Side-chain swaps in an antibody Fv against a bacterial helix-turn-helix regulator

The target was a bacterial helix-turn-helix transcriptional regulator.

Target sequence: MGNGKLKQQFGRRLRVLRVLRDITQEQLAERCGVSVDHLSMLERGINGPSFDLLERLADVLGVRVKEMFDFELLEPREGA

Starting Fv, with the heavy chain (HC) and light chain (LC) each numbered sequentially: VH: QVQLQQSGAELVKPGASVKLSCKASGYDFTSNKSYWVKQRPGQGLEWIGEINFDNDKTNFNEKFKSKATLTVDKSSSTAYMQLSSLTSEDSAVYYCTRGSVGKYWGQGTLVTVSA VL: DIQMTQSPASLSVSVGETVTITCRASENIDGNIAWYQQKQGKSPQLLVYAGDVLADGVPSRFSGSGSGTQYSLKINSLQSEDFGSYYCQHRDESSLTFGGGTKLEIK

Computed backbone of the complex, before any changes:
């Protein structure tokens, strides 16, 4: 029930951080050494990143890893 | 806060060239790209192309590759677009944008091509 | 290049109605879509980015939604200041594409 919630929150946060930095999915995937399909699945919340991938994403986006989990700016408007 | 100031309206003859400018004040450190957008009277928005202030790399809509030239002056935070071989089809408002998601738009520059 | 097909091209509606504008992408864009409002004689203004995130200062009656190839901008309880044109937009590494626009008119 909550198993997909963290991945979906992470994927949405990842998309926001990437878009705000004017980086395309193709560019982020290339710089992180993953396929565009893999990045797409992360942003859709289907998959979660490995710790190694999480570090590479943070490096490319120029953020600390903790900022990638700051969901308060993106909290859904619901009873959660 | 970022503000974009575009150069003033242009009235030009067919076959001429015009160079439009877009000066940014205030920095948005999340993006160094500038985009240009065309809008003919009563019509929609068309992306012309973009330029990266860091490395001068450009990407163009294929439709505009031979029409538009993009340059930047990083020291003045100014982007330029030159339109060449003007025809009546080039009569439009031209917007510059800057920022990560088209957050900041200039006020537009009207170009009128008249015989 | 990815094509963005926006519909409807125009709408006549009354204040207080709920409006939905749609964009269809020619392939999956994973929520990488923005929505802009342009009032007559003014520059476009960002409403929504990253699929469903409201830009600063945008009223909560606006919302973005969708996934895959189908996306919508919804305006609940339309206000008189909401009339104008609306555009969706997607970008990838090689191009930036606007939808054809939707003109929202007072009925």
């Amino acid at each position: 029930m909550g198993n997909g919630k963290l991945k979906q929150q992470f994927g949405r946060r990842l998309r926001v951080l990437r878009v705000l930095r004017d980086i395309t999915q193709e560019q982020l995937a290339e710089r992180c050494g993953v396929s565009v399909d893999h990045l797409s699945m992360l942003e859709r919340g289907i998959n979660g990143p490995s710790f190694d991938l999480l570090e590479r994403l943070a490096d490319v986006l120029g953020v600390r890893v903790k900022e990638m989990f700051d969901f308060e700016l993106l909290e859904p408007r619901e009873g959660a | 806060q970022v503000q974009l100031q575009q150069s003033g309206a242009e009235l030009v003859k067919p076959g001429a060239s015009v160079k439009l400018s877009c000066k940014a004040s205030g920095y948005d450190f999340t993006s160094n790209k500038s985009y240009w957008v065309k809008q003919r009277p009563g019509q929609g928005l068309e992306w012309i192309g973009e330029i990266n202030f860091d490395n001068d790399k450009t990407n163009f809509n294929e439709k505009f590759k031979s029409k538009a030239t993009l340059t930047v002056d990083k020291s003045s935070s100014t982007a330029y677009m030159q339109l060449s071989s003007l025809t009546s089809e080039d009569s439009a408002v031209y917007y510059c944008t800057r920022g990560s998601v088209g957050k900041y738009w200039g006020q537009g520059t009207l170009v009128t091509v008249s015989a | 290049d990815i094509q963005m097909t926006q519909s409807p091209a125009s709408l006549s509606v009354s204040v207080g109605e709920t409006v939905t504008i749609t964009c269809r992408a020619s392939e999956n864009i994973d929520g990488n879509i923005a929505w802009y409002q342009q009032k007559q004689g003014k520059s476009p203004q960002l409403l929504v980015y990253a699929g469903d995130v409201l830009a600063d200062g945008v009223p909560s009656r606006f919302s973005g939604s969708g996934s895959g190839t189908q996306y919508s901008l919804k305006i609940n309880s339309l206000q008189s200041e909401d009339f104008g044109s609306y555009y969706c937009q997607h970008r990838d590494e090689s191009s930036l594409t606007f939808g054809g626009g939707t003109k929202l008119e007072i009925k």

All structures and changes in binding reported here were computed, not measured.

The first mutant combined HC K33Y/LC Y49V. HC K33 in CDR-H1 had grazed target D22 and Q27, and the framework residue LC Y49 had rested against target L20. The pair reduced predicted binding, so the starting design remained the parent. No reliable pose emerged. Valine may have been too short to cover L20, but the effects of the two swaps could not be separated.

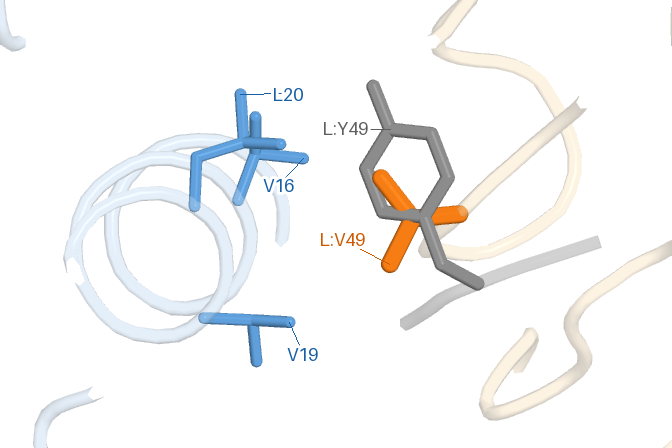
LC Y49V, with the old side chain in gray, the new one in orange and target V16, V19 and L20 in blue. In every panel, a dashed line is a polar contact in that particular model; the discussion ignores those that don't recur across predictions.

LC D30N altered a CDR-L1 aspartate that had hydrogen-bonded to target Q25 and S40 and formed a salt bridge with target R44. The outcome was a predicted loss of binding, and the swap was dropped. The mutant could not be placed with confidence, suggesting that this parent's pose relied on the charge pairing with R44.

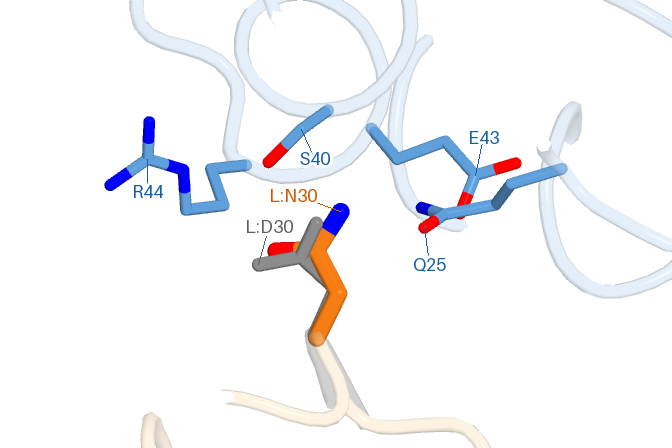
LC D30N laid onto the parent's pose, with target Q25, S40, E43 and R44.

LC G31F replaced the neighboring glycine, which had only brushed target R15. The computed verdict was a gain, and this mutant became the parent. The new ring packed against R15, and the pose shifted. LC D30, N32 and E93 gained hydrogen bonds to the target backbone at Q25, I23 and D22, respectively, while LC A50 lost its backbone bond to R15. Aromatic rings pair well with arginine's flat, charged group, and this contact probably favored the new seating.

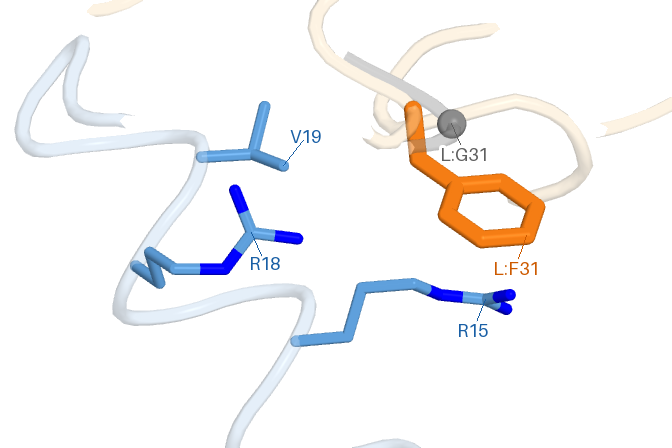
LC G31F with target R15, R18 and V19, the old binder laid onto the new pose.

Next came HC S100T/LC N32Q. HC S100 in CDR-H3 had lain against target L20 and hydrogen-bonded to its backbone, and LC N32 had bonded to the backbone of target I23. The mutant was predicted to bind more tightly than the parent and replaced it. LC Q32 reached the backbone of both target D22 and I23 and packed against I23 and T24, whereas HC T100 made only glancing contacts. The longer amide may have outweighed the lost bond, though neither swap was tested alone.

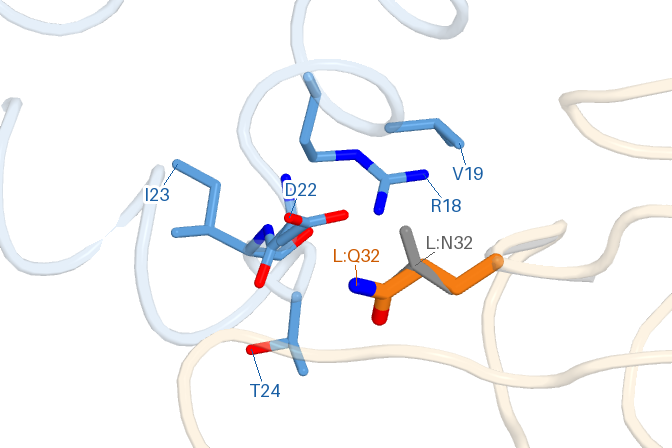
LC N32Q with target R18, V19, D22, I23 and T24.

LC F31I/E93V changed the ring on target R15 and a CDR-L3 glutamate. The latter had shared a backbone hydrogen bond with target D22, packed against target I23 and formed a salt bridge with target R31. This mutant showed greatly reduced predicted binding and was discarded. It gave no dependable pose, plausibly because it gave up the partners of two target arginines at once.

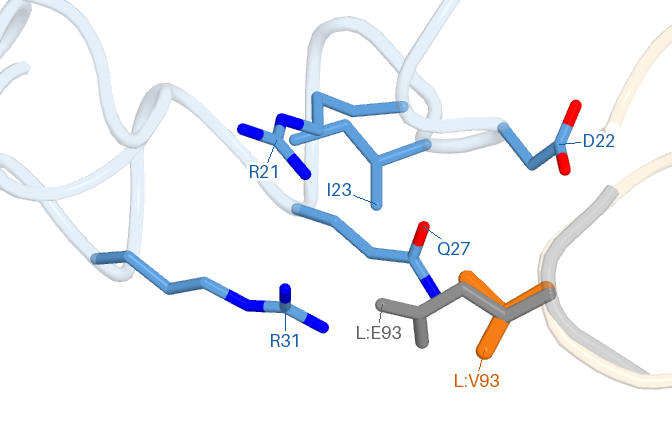
LC E93V laid onto the parent's pose, with target D22, I23 and R31.

In HC F29E/LC D52N, the phenylalanine had made no consistent target contact, while the CDR-L2 aspartate had formed salt bridges with target R12 and R15. These swaps sharply reduced modelled binding, and the parent was kept. No pose could be trusted. Removing the charge facing two arginines was a likely cause, although replacing the usually buried HC F29 could also have disturbed CDR-H1.

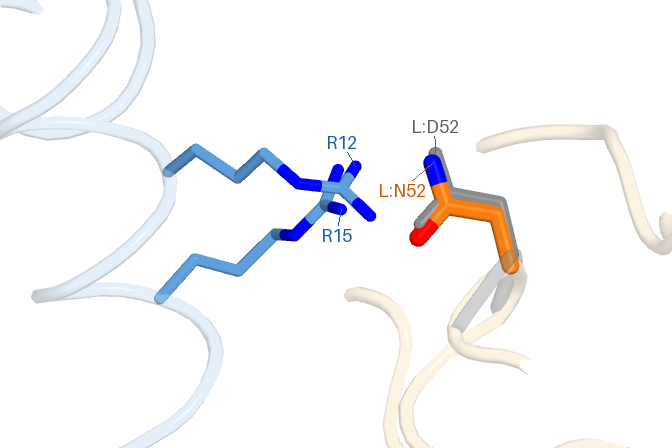
LC D52N laid onto the parent's pose, with target R12 and R15.

HC F29N/LC D92E changed the same phenylalanine and a CDR-L3 aspartate that had lightly touched target D22. The outcome was a predicted loss of binding, and neither swap was retained. HC N29 packed against target E78, and LC E92 stayed at the margin of D22. These contacts did not explain the loss.

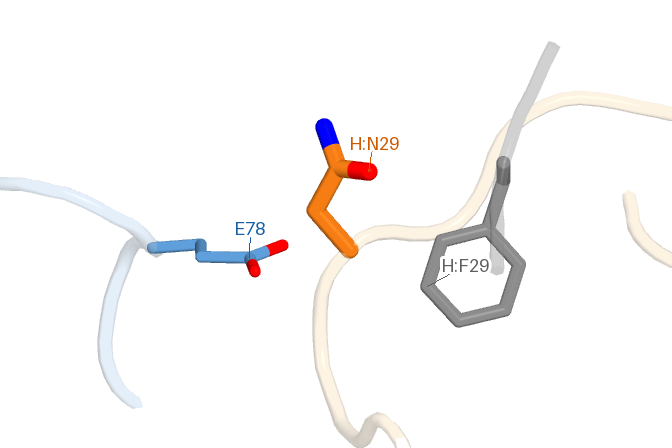
HC F29N with target E78, the old binder laid onto the new pose.

LC R91N replaced a CDR-L3 arginine that had lain against target D22 in a salt bridge. The computed verdict was a large loss, and the parent stood. LC N91 made no lasting target contact, and the Fv adopted a different pose. This single swap pointed to the arginine as an anchor, since asparagine has neither its reach nor its charge.

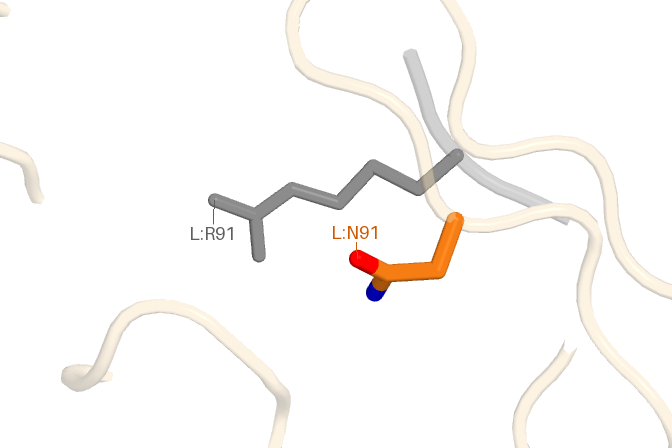
LC R91N, the old binder laid onto the new pose, with no target residue near enough to draw.

LC Q32N/L96K restored asparagine where glutamine had contacted target D22, I23 and T24, and replaced a CDR-L3 leucine that had no regular target contact. The mutant was expected to bind more tightly than the parent and was carried forward. LC N32 kept only the bond to the I23 backbone, while LC K96 formed a salt bridge with D22. Elsewhere, HC T100 settled against target L20, and LC A50 lost its packing against target V16. A second positive charge at D22 was the likeliest benefit, though it was not isolated.

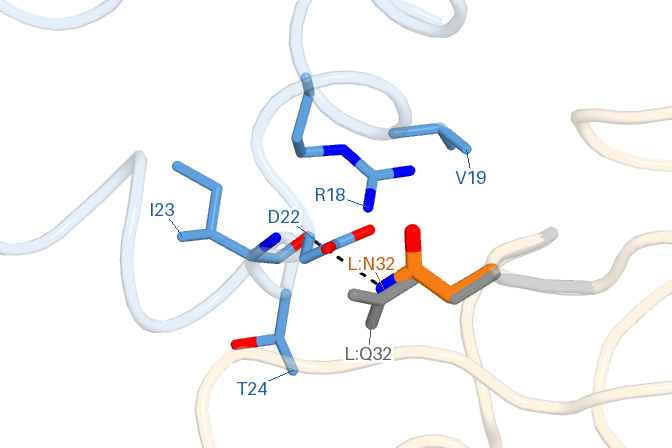
LC Q32N with target R18, V19, D22, I23 and T24.

LC N32I/D52A changed the amide bonded to the target I23 backbone and the aspartate paired with target R12 and R15. This mutant showed much weaker predicted binding and was set aside. In a different pose, LC I32 lay against target R15 and R44, and LC A52 only skimmed target R12 and L74. Nonpolar side chains could supply neither the hydrogen bond nor the salt bridges, which had presumably held the earlier orientation.

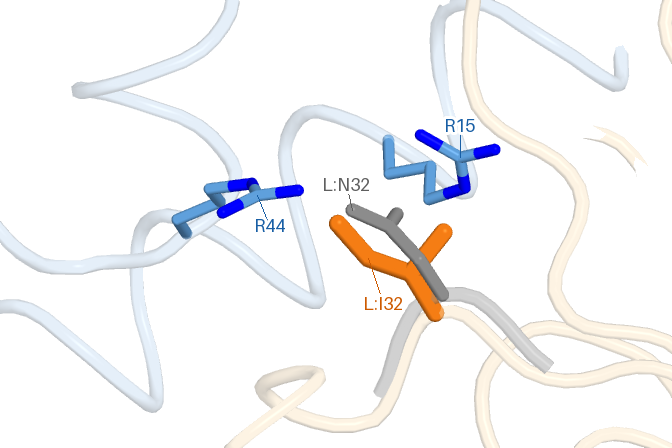
LC N32I with target R15 and R44, the old binder laid onto the new pose.

HC S100's successor was changed next, in HC T100P/LC D30N. HC T100 had packed against target L20. LC D30 had bonded through its own backbone to target R18, and had both touched target Q25 and bonded to its backbone. In this parent, the pair boosted predicted binding, and both swaps were kept. HC P100 packed against target L20 and E75. LC N30 retained the R18 bond and hydrogen-bonded to Q25, while LC E93 lost its packing against target I23. Proline may have stiffened CDR-H3 while adding nonpolar surface. LC D30N had been unfavorable alone, but the aspartate no longer paired with target R44, so its charge had probably become dispensable.

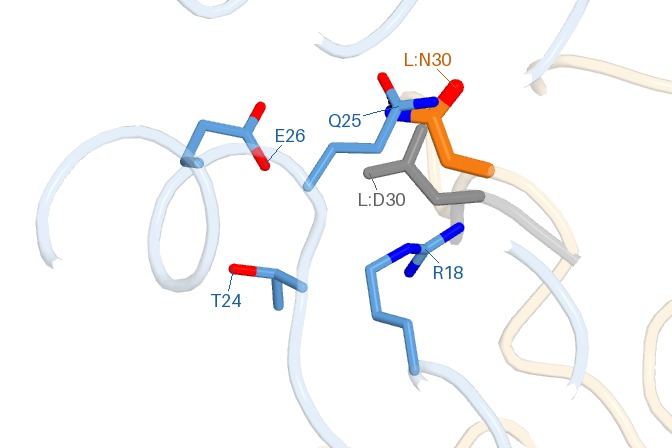
LC D30N with target R18, T24, Q25 and E26.

LC R91Y/D92W put aromatic rings in place of the arginine paired with target D22 and an aspartate that had grazed target D22 and T24. The outcome was a large loss of predicted binding, leaving the parent in place. No credible pose was found. The missing salt bridge fitted the earlier result with LC R91N, and the added bulk may also have crowded the loop.

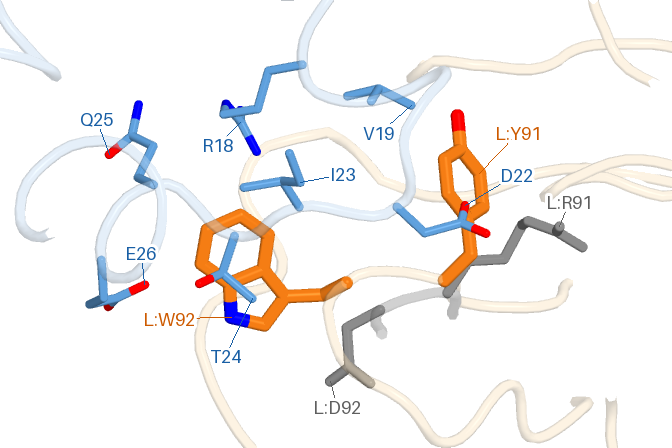
LC R91Y/D92W laid onto the parent's pose, with target R18, D22, I23 and T24.

In LC N32D/V53Y, the asparagine had hydrogen-bonded to target R18 and the I23 backbone, and the CDR-L2 valine had rested on target L74. The computed verdict was a large loss, and the mutant was dropped. The pose changed, with LC D32 forming a salt bridge to target R15 and LC Y53 lying against target V16 and L74. Aspartate cannot donate a hydrogen bond to a backbone carbonyl as asparagine and glutamine can, but the larger tyrosine could equally have displaced the Fv.

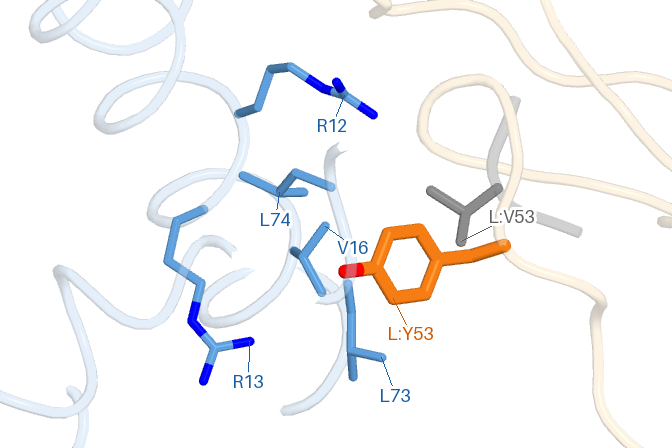
LC V53Y with target R12, R13, V16, L73 and L74.

HC T30A/Y35T altered two CDR-H1 residues, a threonine at the edge of target E75 and a tyrosine hydrogen-bonded to target D22. The mutant was predicted to bind about as tightly as the parent, which was retained. HC A30 still brushed E75, and HC T35 made no persistent contact. The tyrosine's bond appeared expendable, perhaps because LC R91 and K96 already held D22.

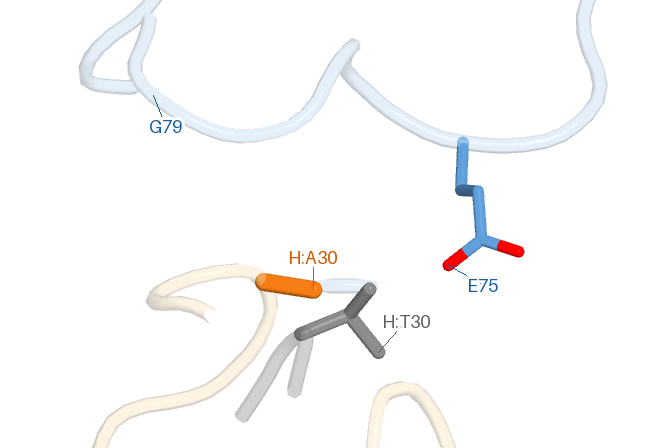
HC T30A with target E75 and G79.

HC F29E/LC Y49W changed the phenylalanine that lacked a stable target contact and the framework tyrosine on target L20. This mutant showed far weaker predicted binding and was not kept. It could not be reliably positioned. Tryptophan may have been too large beside L20, but HC F29 had now been replaced in three unfavorable mutants, so either swap could have been responsible.

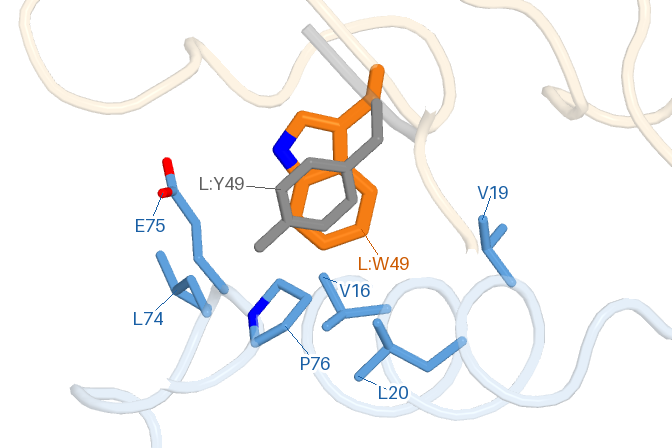
LC Y49W with target V16, V19, L20, L74, E75 and P76.

The best design was the parent established by HC T100P/LC D30N. It differed from the start by HC S100P and LC D30N/G31F/L96K, had a confidently modelled interface and was predicted to bind far better.

Final sequence: VH: QVQLQQSGAELVKPGASVKLSCKASGYDFTSNKSYWVKQRPGQGLEWIGEINFDNDKTNFNEKFKSKATLTVDKSSSTAYMQLSSLTSEDSAVYYCTRGPVGKYWGQGTLVTVSA VL: DIQMTQSPASLSVSVGETVTITCRASENINFNIAWYQQKQGKSPQLLVYAGDVLADGVPSRFSGSGSGTQYSLKINSLQSEDFGSYYCQHRDESSKTFGGGTKLEIK

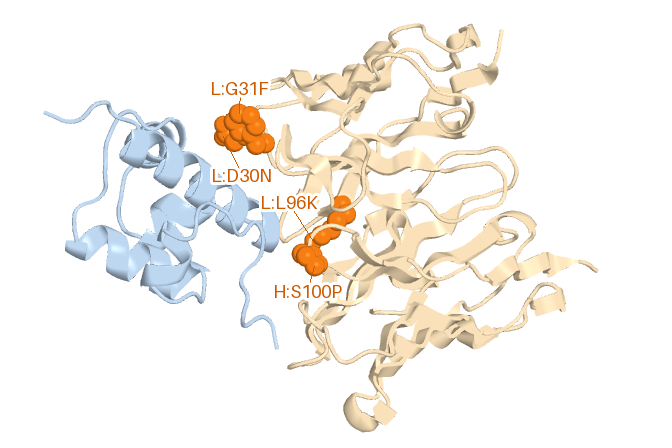
The final complex, with the target in pale blue, the binder in pale orange and side chains that differ from the start as orange spheres.

Overall, the predictions favored a light-chain-dominated interface that matched the target's charges. Target D22 took two long basic side chains, LC R91 and K96. Acidic LC D52 faced target R12 and R15, LC E93 faced target R31, and HC K103 paired with target E75. In CDR-L1, the favored arrangement was an aromatic ring at LC 31 against target R15, an amide at LC 32 for the target I23 backbone, and a polar residue at LC 30 for target Q25, whose preferred charge seemed to depend on the pose. Nonpolar contacts completed the site, with HC P100, HC V101 and LC Y49 around target L20, LC A50 on target V19 and LC V53 on target L74.

The predictions argued most directly against replacing LC R91. On the less certain evidence of paired swaps, they also disfavored neutralizing LC D52 or E93, removing the LC 31 ring or LC 32 amide, resizing LC Y49 or V53, and making HC F29 polar.